Designing a minibinder for a pyridoxamine 5'-phosphate oxidase family protein

The starting design is a 68-residue minibinder that sits against a pyridoxamine 5'-phosphate oxidase family protein from Spirochaetales, mainly through its first two helices and the loop between them. All structures and binding effects described here are computed predictions, not measurements.

Target sequence: MLPKIVLEAWEERQLPFVLTTVASDGVPNSIYVISSGLYEGTDIMIADNYFEKTKANIEGGGKASVLFITTDGRPFQVKGTLTYHDSGPVYTFMRKVTPERFPRRAAVLLHPTEVYSGSERLL

Starting binder: DLEEDVRIFLIHAASNPESGIPVEEMLDNAQDSGDIDAAERARLRAMLEAHVAAGKLEPTPDGRFRIR

Co-folded model of the target and the binder:
Amino acid sequence: MLPKIVLEAWEERQLPFVLTTVASDGVPNSIYVISSGLYEGTDIMIADNYFEKTKANIEGGGKASVLFITTDGRPFQVKGTLTYHDSGPVYTFMRKVTPERFPRRAAVLLHPTEVYSGSERLL
Amino acid sequence: DLEEDVRIFLIHAASNPESGIPVEEMLDNAQDSGDIDAAERARLRAMLEAHVAAGKLEPTPDGRFRIR
Repeated sequence: MLPKIVLEAWEERQLPFVLTTVASDGVPNSIYVISSGLYEGTDIMIADNYFEKTKANIEGGGKASVLFITTDGRPFQVKGTLTYHDSGPVYTFMRKVTPERFPRRAAVLLHPTEVYSGSERLL
Repeated sequence: DLEEDVRIFLIHAASNPESGIPVEEMLDNAQDSGDIDAAERARLRAMLEAHVAAGKLEPTPDGRFRIR
């Protein structure tokens, strides 16, 4: 569960931010993300608009990291795993909060295992 | 203003540097959603083609534009 300071910081995030995923052979892939939100106000959600290697890495069960900075310069990193949702309530939420002009193929939900505010570990 | 649309396109293209972004699909989605009309669609495509002419983007055989 994300710490409250991270949930509050999320609302001030600069766009784009970075999502990094890891292939089954350990090769990382980083993408810039715009289409995102907080599912139920507690869980980082990212929309799959044009994923390719990122989708493959998620399907392979690899680990992930979200790196963002707030508009006032506070840096955060959230590490964990991702689940991929092309139906159901997470997907429905994604379709509601992501502009219709984007493909909105699926929703990705981040399950945090480590959280940092700069050098300070919060989770 | 379509300059923000170009910026968003380039952000997505930077995240898919090998494959690029499907231009006609992106334009279809923007028009079908009502965000742009036919005139704006034509202008956005021309702006992206100007990036191709400037050597900043390149077309692929499968109808994408990718970062050059």

The binder's first helix lies along target Pro16, Ile31, Tyr32, Ile34, Tyr50 and Phe102. The following loop meets target Tyr50, Glu52 and Lys53, while the second helix, together with binder Asp5 and Asp35, surrounds target Arg101. This design is the current lead as the rounds begin, and every change is to the binder.

What does Ser15Tyr do in the first helix? It is predicted to destabilize the complex. Tyrosine keeps serine's contact with target Ile31 and its hydrogen bond to the Tyr32 backbone, and adds packing against target Tyr32, Tyr50 and Phe51. However, binder Ile11, Ala14 and Pro22 lose contacts, suggesting that the ring displaces its neighbors.

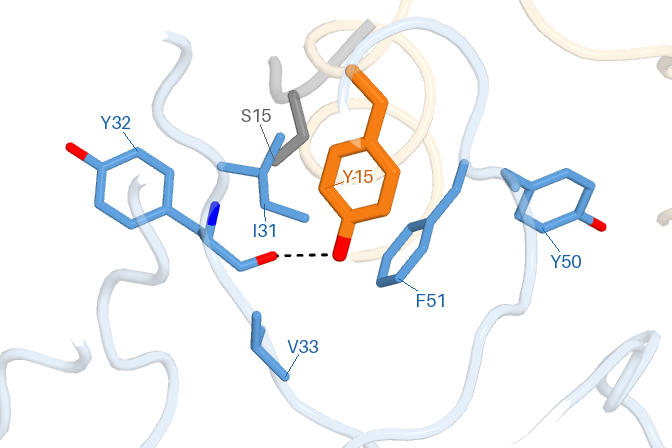
Ser15Tyr, with the old side chain gray, the new one orange, and target Ile31, Tyr32, Tyr50 and Phe51 blue. Dashes in these pictures mark polar contacts in a single prediction; the text goes by what most predictions agree on, which may be fewer bonds.

What about Ser15Ile, with Arg64Ala in the second strand? The pair is predicted to be strongly deleterious, and no reliable bound arrangement emerges. Branched isoleucine may crowd the site by target Ile31, and alanine cannot keep arginine's salt bridge to target Glu52. Either could be responsible.

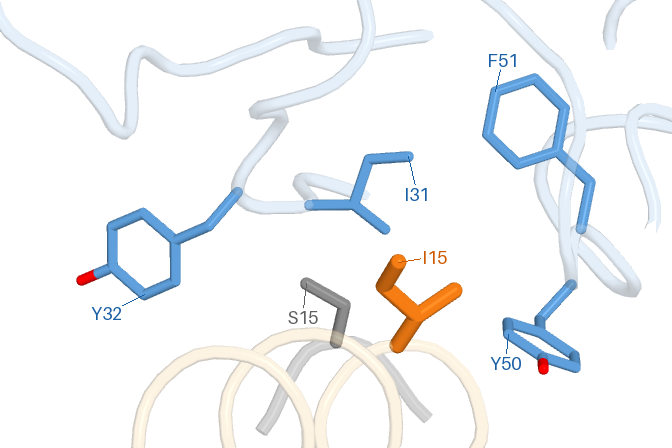
Ser15Ile beside target Ile31, Tyr32, Tyr50 and Phe51.

How do His12Asp in the first helix and Asn16Gly in the loop fare? They are predicted to destabilize the complex greatly, leaving the binder's placement uncertain. Histidine lies against target Tyr50 and Phe102, and asparagine hydrogen-bonds to the Tyr50 backbone. A carboxylate probably suits those rings poorly, and glycine may loosen the loop.

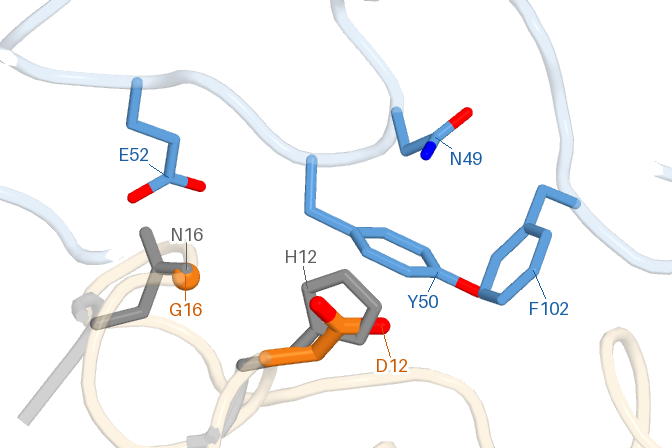
His12Asp and Asn16Gly near target Asn49, Tyr50, Glu52 and Phe102.

What follows from Ala14Met in the first helix? The change is predicted to be deleterious. Methionine rests on target Tyr32 as alanine does, finding no new partner, while binder Met26 replaces Ile21 against target Tyr50. These contacts do not clearly explain the loss.

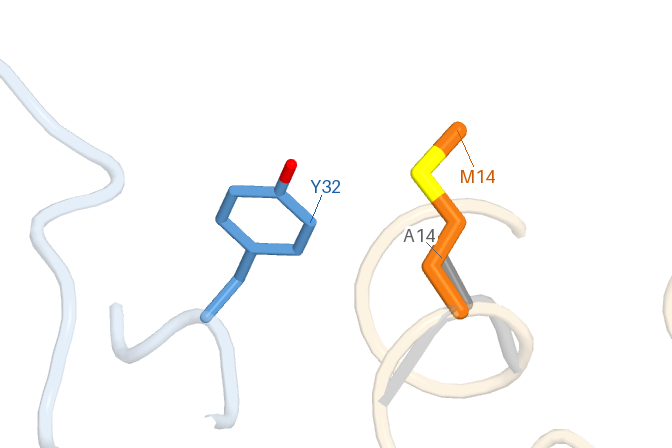
Ala14Met next to target Tyr32.

How does the second helix take Glu25Phe? This round is predicted to destabilize the complex. Glutamate only grazes target Pro103, whereas phenylalanine packs against it and target Tyr50. Added packing does not account for the result, though losing a negative charge near target Arg105 might.

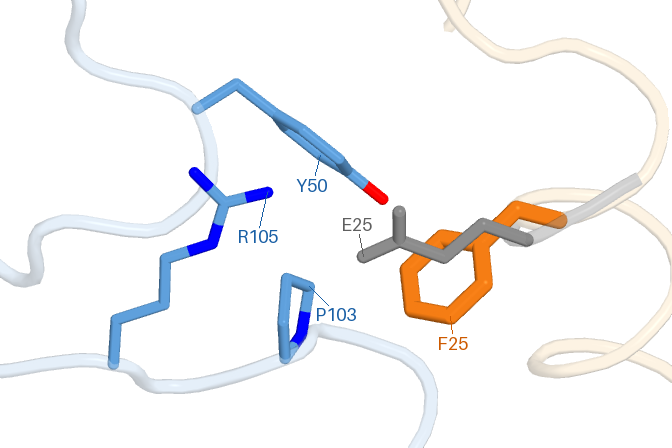
Glu25Phe with target Tyr50, Pro103 and Arg105.

What happens with Asp5Tyr and Ile8Ala in the first helix? Together they are predicted to be deleterious. Tyrosine trades the salt bridge to target Arg101 for packing, and binder Ser33 and Asp35 stop packing there. Alanine retains isoleucine's contact with target Phe102 but no longer reaches Ile34. Both losses plausibly matter.

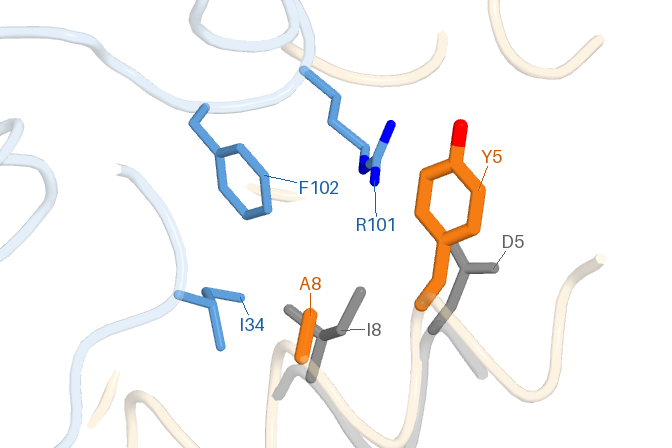
Asp5Tyr and Ile8Ala near target Ile34, Arg101 and Phe102.

And His12Met with the loop change Ser19Thr? The combination is predicted to destabilize the complex. Methionine still meets target Tyr50 and Phe102, and threonine keeps the hydrogen bond to target Glu52 while adding packing. Binder Met26 takes over from Ile21 at target Tyr50, but no clear cause stands out.

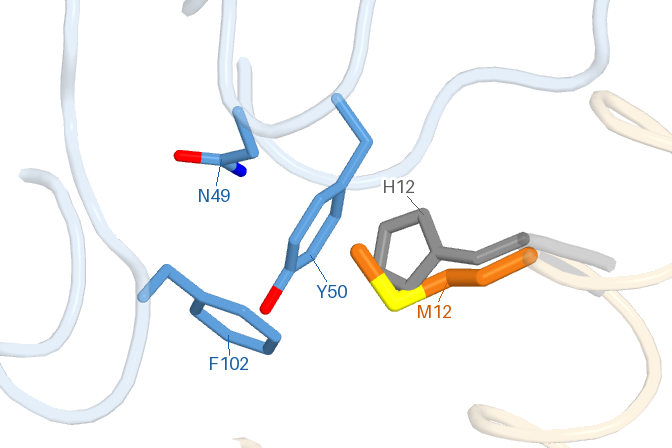
His12Met among target Asn49, Tyr50 and Phe102.

What does Ile11Asn do in the first helix? It is predicted to be severely deleterious. Isoleucine nestles against target Pro16 and Ile34, and with asparagine the binder cannot be placed reliably. Since this change comes alone, it suggests that the patch needs a hydrophobic partner.

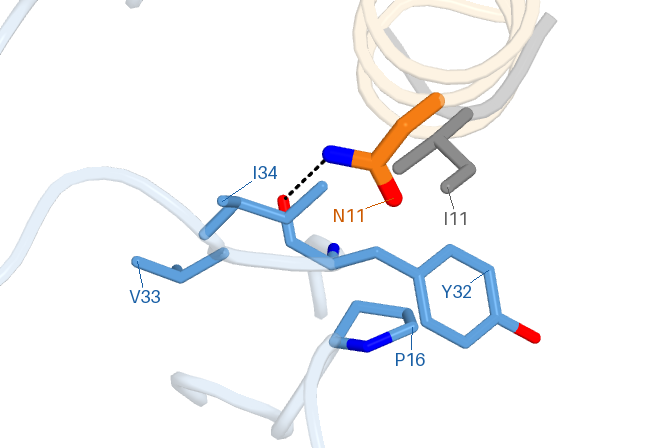
Ile11Asn facing target Pro16, Tyr32, Val33 and Ile34.

How about Ser15Asp, with Ala30Gly in the second helix? These are predicted to destabilize the complex. Aspartate preserves serine's contacts, but glycine gives up most of alanine's contact with target Arg101. The salt bridge from binder Glu18 to target Lys53 also disappears, as does some packing by binder Ala14 and Ser33. The added charge or a more flexible helix could be the cause.

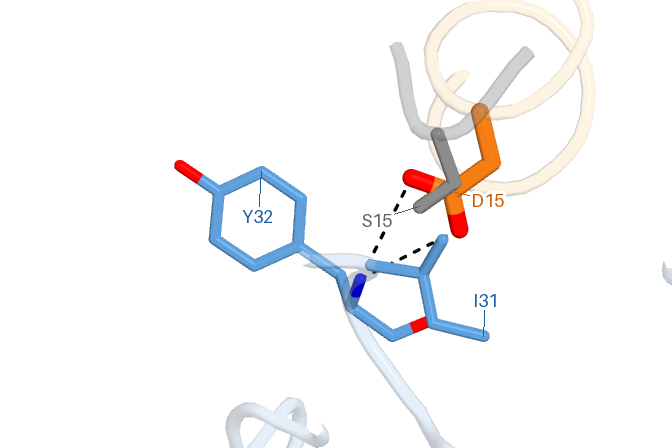
Ser15Asp beside target Ile31 and Tyr32.

What comes of Ile11Lys with Glu25Val? The pair is predicted to be highly deleterious, with no dependable binding position. Lysine brings charge to the nonpolar patch at target Pro16 and Ile34, and valine removes an acid near target Pro103. The result echoes Ile11Asn, although valine may contribute.

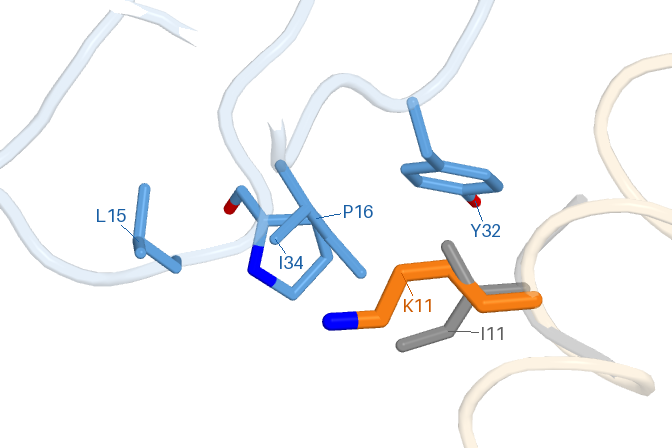
Ile11Lys, laid onto the earlier design's pose, near target Leu15, Pro16, Tyr32 and Ile34.

What effect does Ser19Asn have in the loop? It is predicted to be neutral, so the starting design remains the current lead. Asparagine keeps the hydrogen bond to target Glu52 and adds packing. Binder Asn16 shifts its hydrogen bond from the target's Tyr50 backbone to Glu52, so gains and losses may cancel.

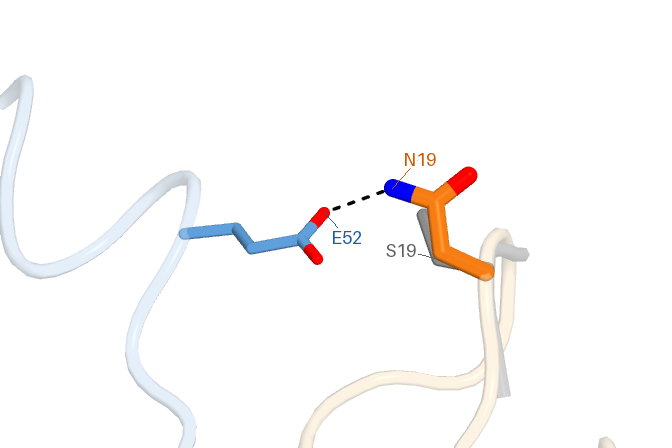
Ser19Asn next to target Glu52.

How do Asp5Val and Ala30Leu fare together? They are predicted to destabilize the complex sharply. Valine loses the salt bridge to target Arg101 and makes no lasting contact, while leucine packs against that arginine as alanine does. The missing bridge is a plausible cause, but this round cannot separate the changes.

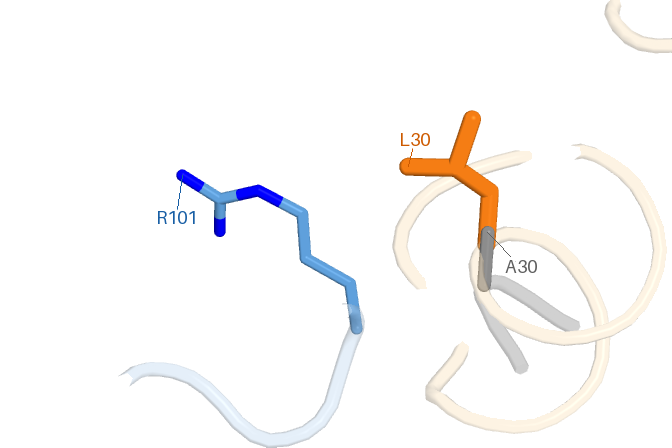
Ala30Leu beside target Arg101.

What about Asp5Trp with His12Met? This pairing is predicted to be deleterious. Tryptophan merely brushes target Arg101, where aspartate forms a salt bridge, and methionine keeps contact with target Tyr50 and Phe102. Binder Asn16 loses its hydrogen bond, and Ser33 and Asp35 their packing against target Arg101. Again, the lost acid may matter.

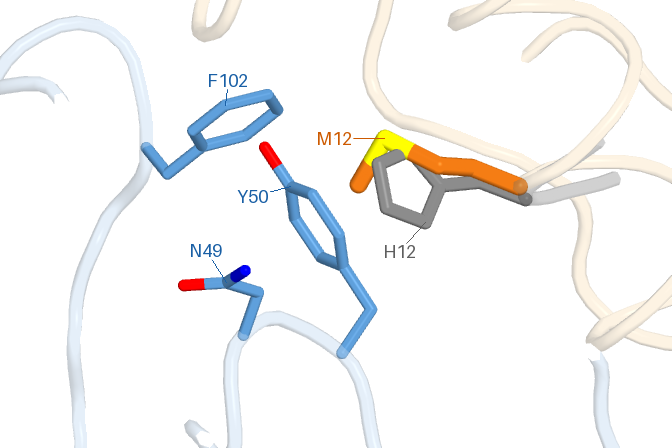
His12Met near target Asn49, Tyr50 and Phe102.

What happens when His12Phe joins Met26Tyr in the second helix? The pair is predicted to stabilize the complex and is carried forward. Phenylalanine keeps histidine's contacts with target Tyr50 and Phe102 and also reaches Asn49. Tyrosine hydrogen-bonds to target Arg101, which methionine scarcely meets. Aromatic packing, the new bond or both may outweigh binder Ile8 leaving target Ile34.

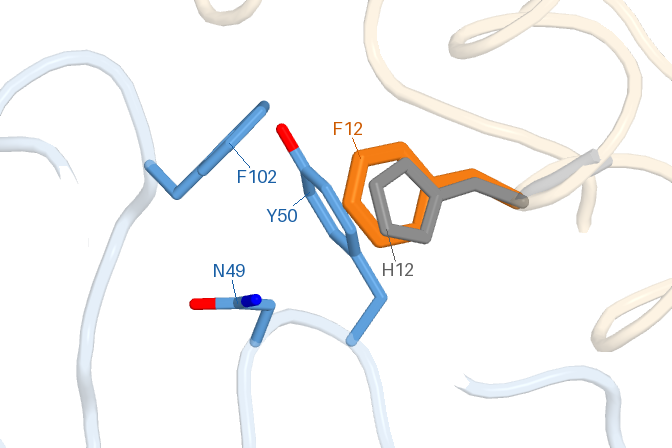
His12Phe among target Asn49, Tyr50 and Phe102.

What do Ala38Pro and Ala50Glu do in the third helix? They are predicted to be neutral and are not kept. Neither position has a persistent contact with the target before or after, which probably explains the indifference.

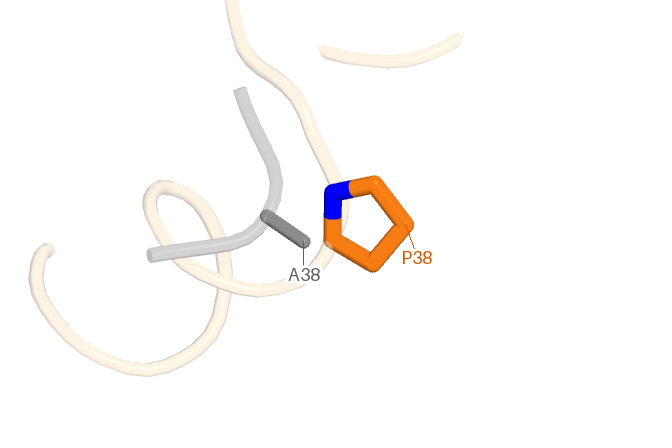
Ala38Pro, with no target residue close enough to draw.

How does Ala30Leu fare alone on the current lead? It is predicted to be beneficial and is kept. Alanine here hardly reaches target Arg101, and the longer leucine packs against it. Binder Ile8 regains target Ile34, binder Tyr26 meets target Tyr50, and binder Glu25 forms a salt bridge with target Arg105, although binder Arg7 loses a hydrogen bond to the target's Leu15 backbone. This points to Asp5Val as the earlier problem, though the surrounding binder now differs.

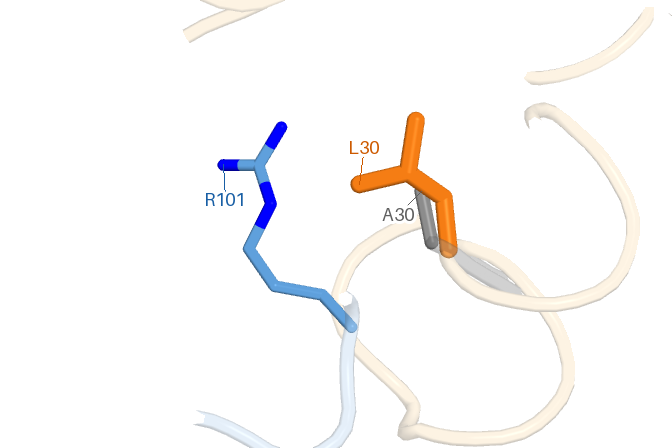
Ala30Leu next to target Arg101.

What about Asn29Leu in the second helix and Asp35Glu in the loop after it? Together they are predicted to stabilize the complex, and both join the current lead. Leucine retains contact with target Arg101 and adds Pro103. Aspartate at this stage only skims Arg101, whereas glutamate packs against it and forms a salt bridge, presumably through longer reach. Binder Tyr26 leaves target Tyr50. Neither change can take sole credit.

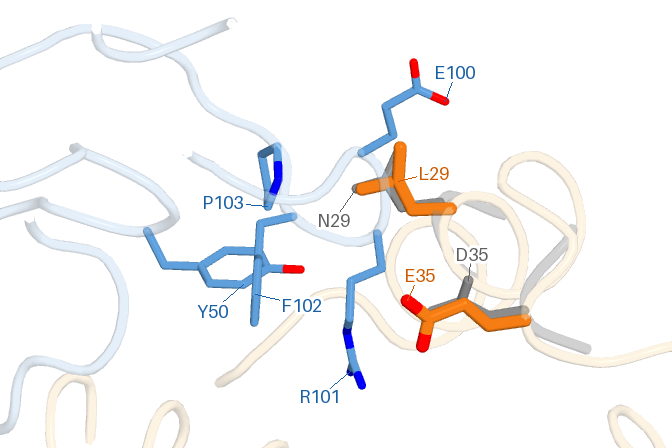
Asn29Leu and Asp35Glu with target Tyr50, Glu100, Arg101, Phe102 and Pro103.

What results from Phe12Leu with Glu35Asp? They are predicted to be deleterious and are dropped. Leucine keeps target Tyr50 but loses Asn49 and Phe102, and aspartate gives up the salt bridge to target Arg101. Binder Arg64 also loses its bridge to target Glu52. Both replacements may simply be too short.

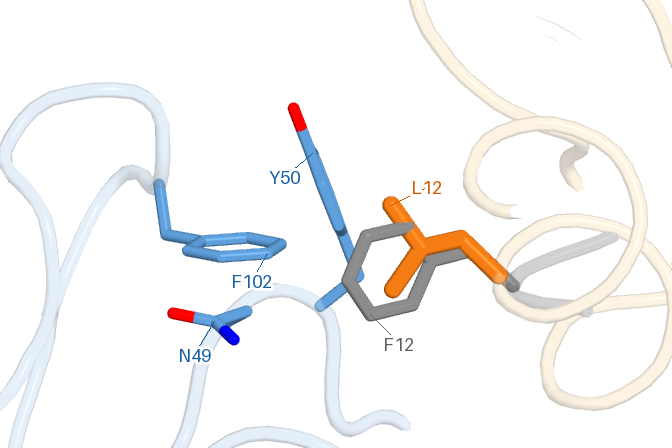
Phe12Leu among target Asn49, Tyr50 and Phe102.

The best design overall carries His12Phe, Met26Tyr, Asn29Leu, Ala30Leu and Asp35Glu. It is predicted to form a far more stable complex than the starting design, and its interface is modelled with confidence.

Final binder: DLEEDVRIFLIFAASNPESGIPVEEYLDLLQDSGEIDAAERARLRAMLEAHVAAGKLEPTPDGRFRIR

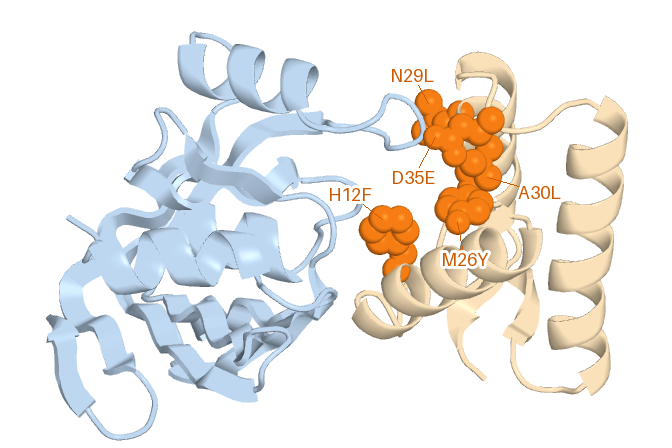
The whole final complex, with the target pale blue, the binder pale orange and the changed side chains as orange spheres.

What does this target want from a binder? Along the first helix, the predictions favor hydrophobic Ile8 and Ile11 at the patch around target Ile34, an aromatic Phe12 against target Tyr50 and Phe102, and small Ala14 and Ser15 beside target Tyr32. Around target Arg101, they favor a mixed set of binder residues: acidic Asp5 and Glu35, hydrogen-bonding Tyr26, and nonpolar Leu29 and Leu30. Of the adopted changes, only Ala30Leu is tested alone. The favored design also retains polar links from binder Asn16, Glu18, Ser19 and Arg64 to target Tyr50, Glu52 and Lys53, and from binder Glu25 to target Arg105.

The predictions argue against a polar residue at binder position 11, bulk at 14 or 15, and a nonpolar residue at 25. Paired changes also caution against removing the acid at 5 or placing one at 12. Extra contacts alone, as Ser15Tyr and Glu25Phe show, do not ensure better predicted binding.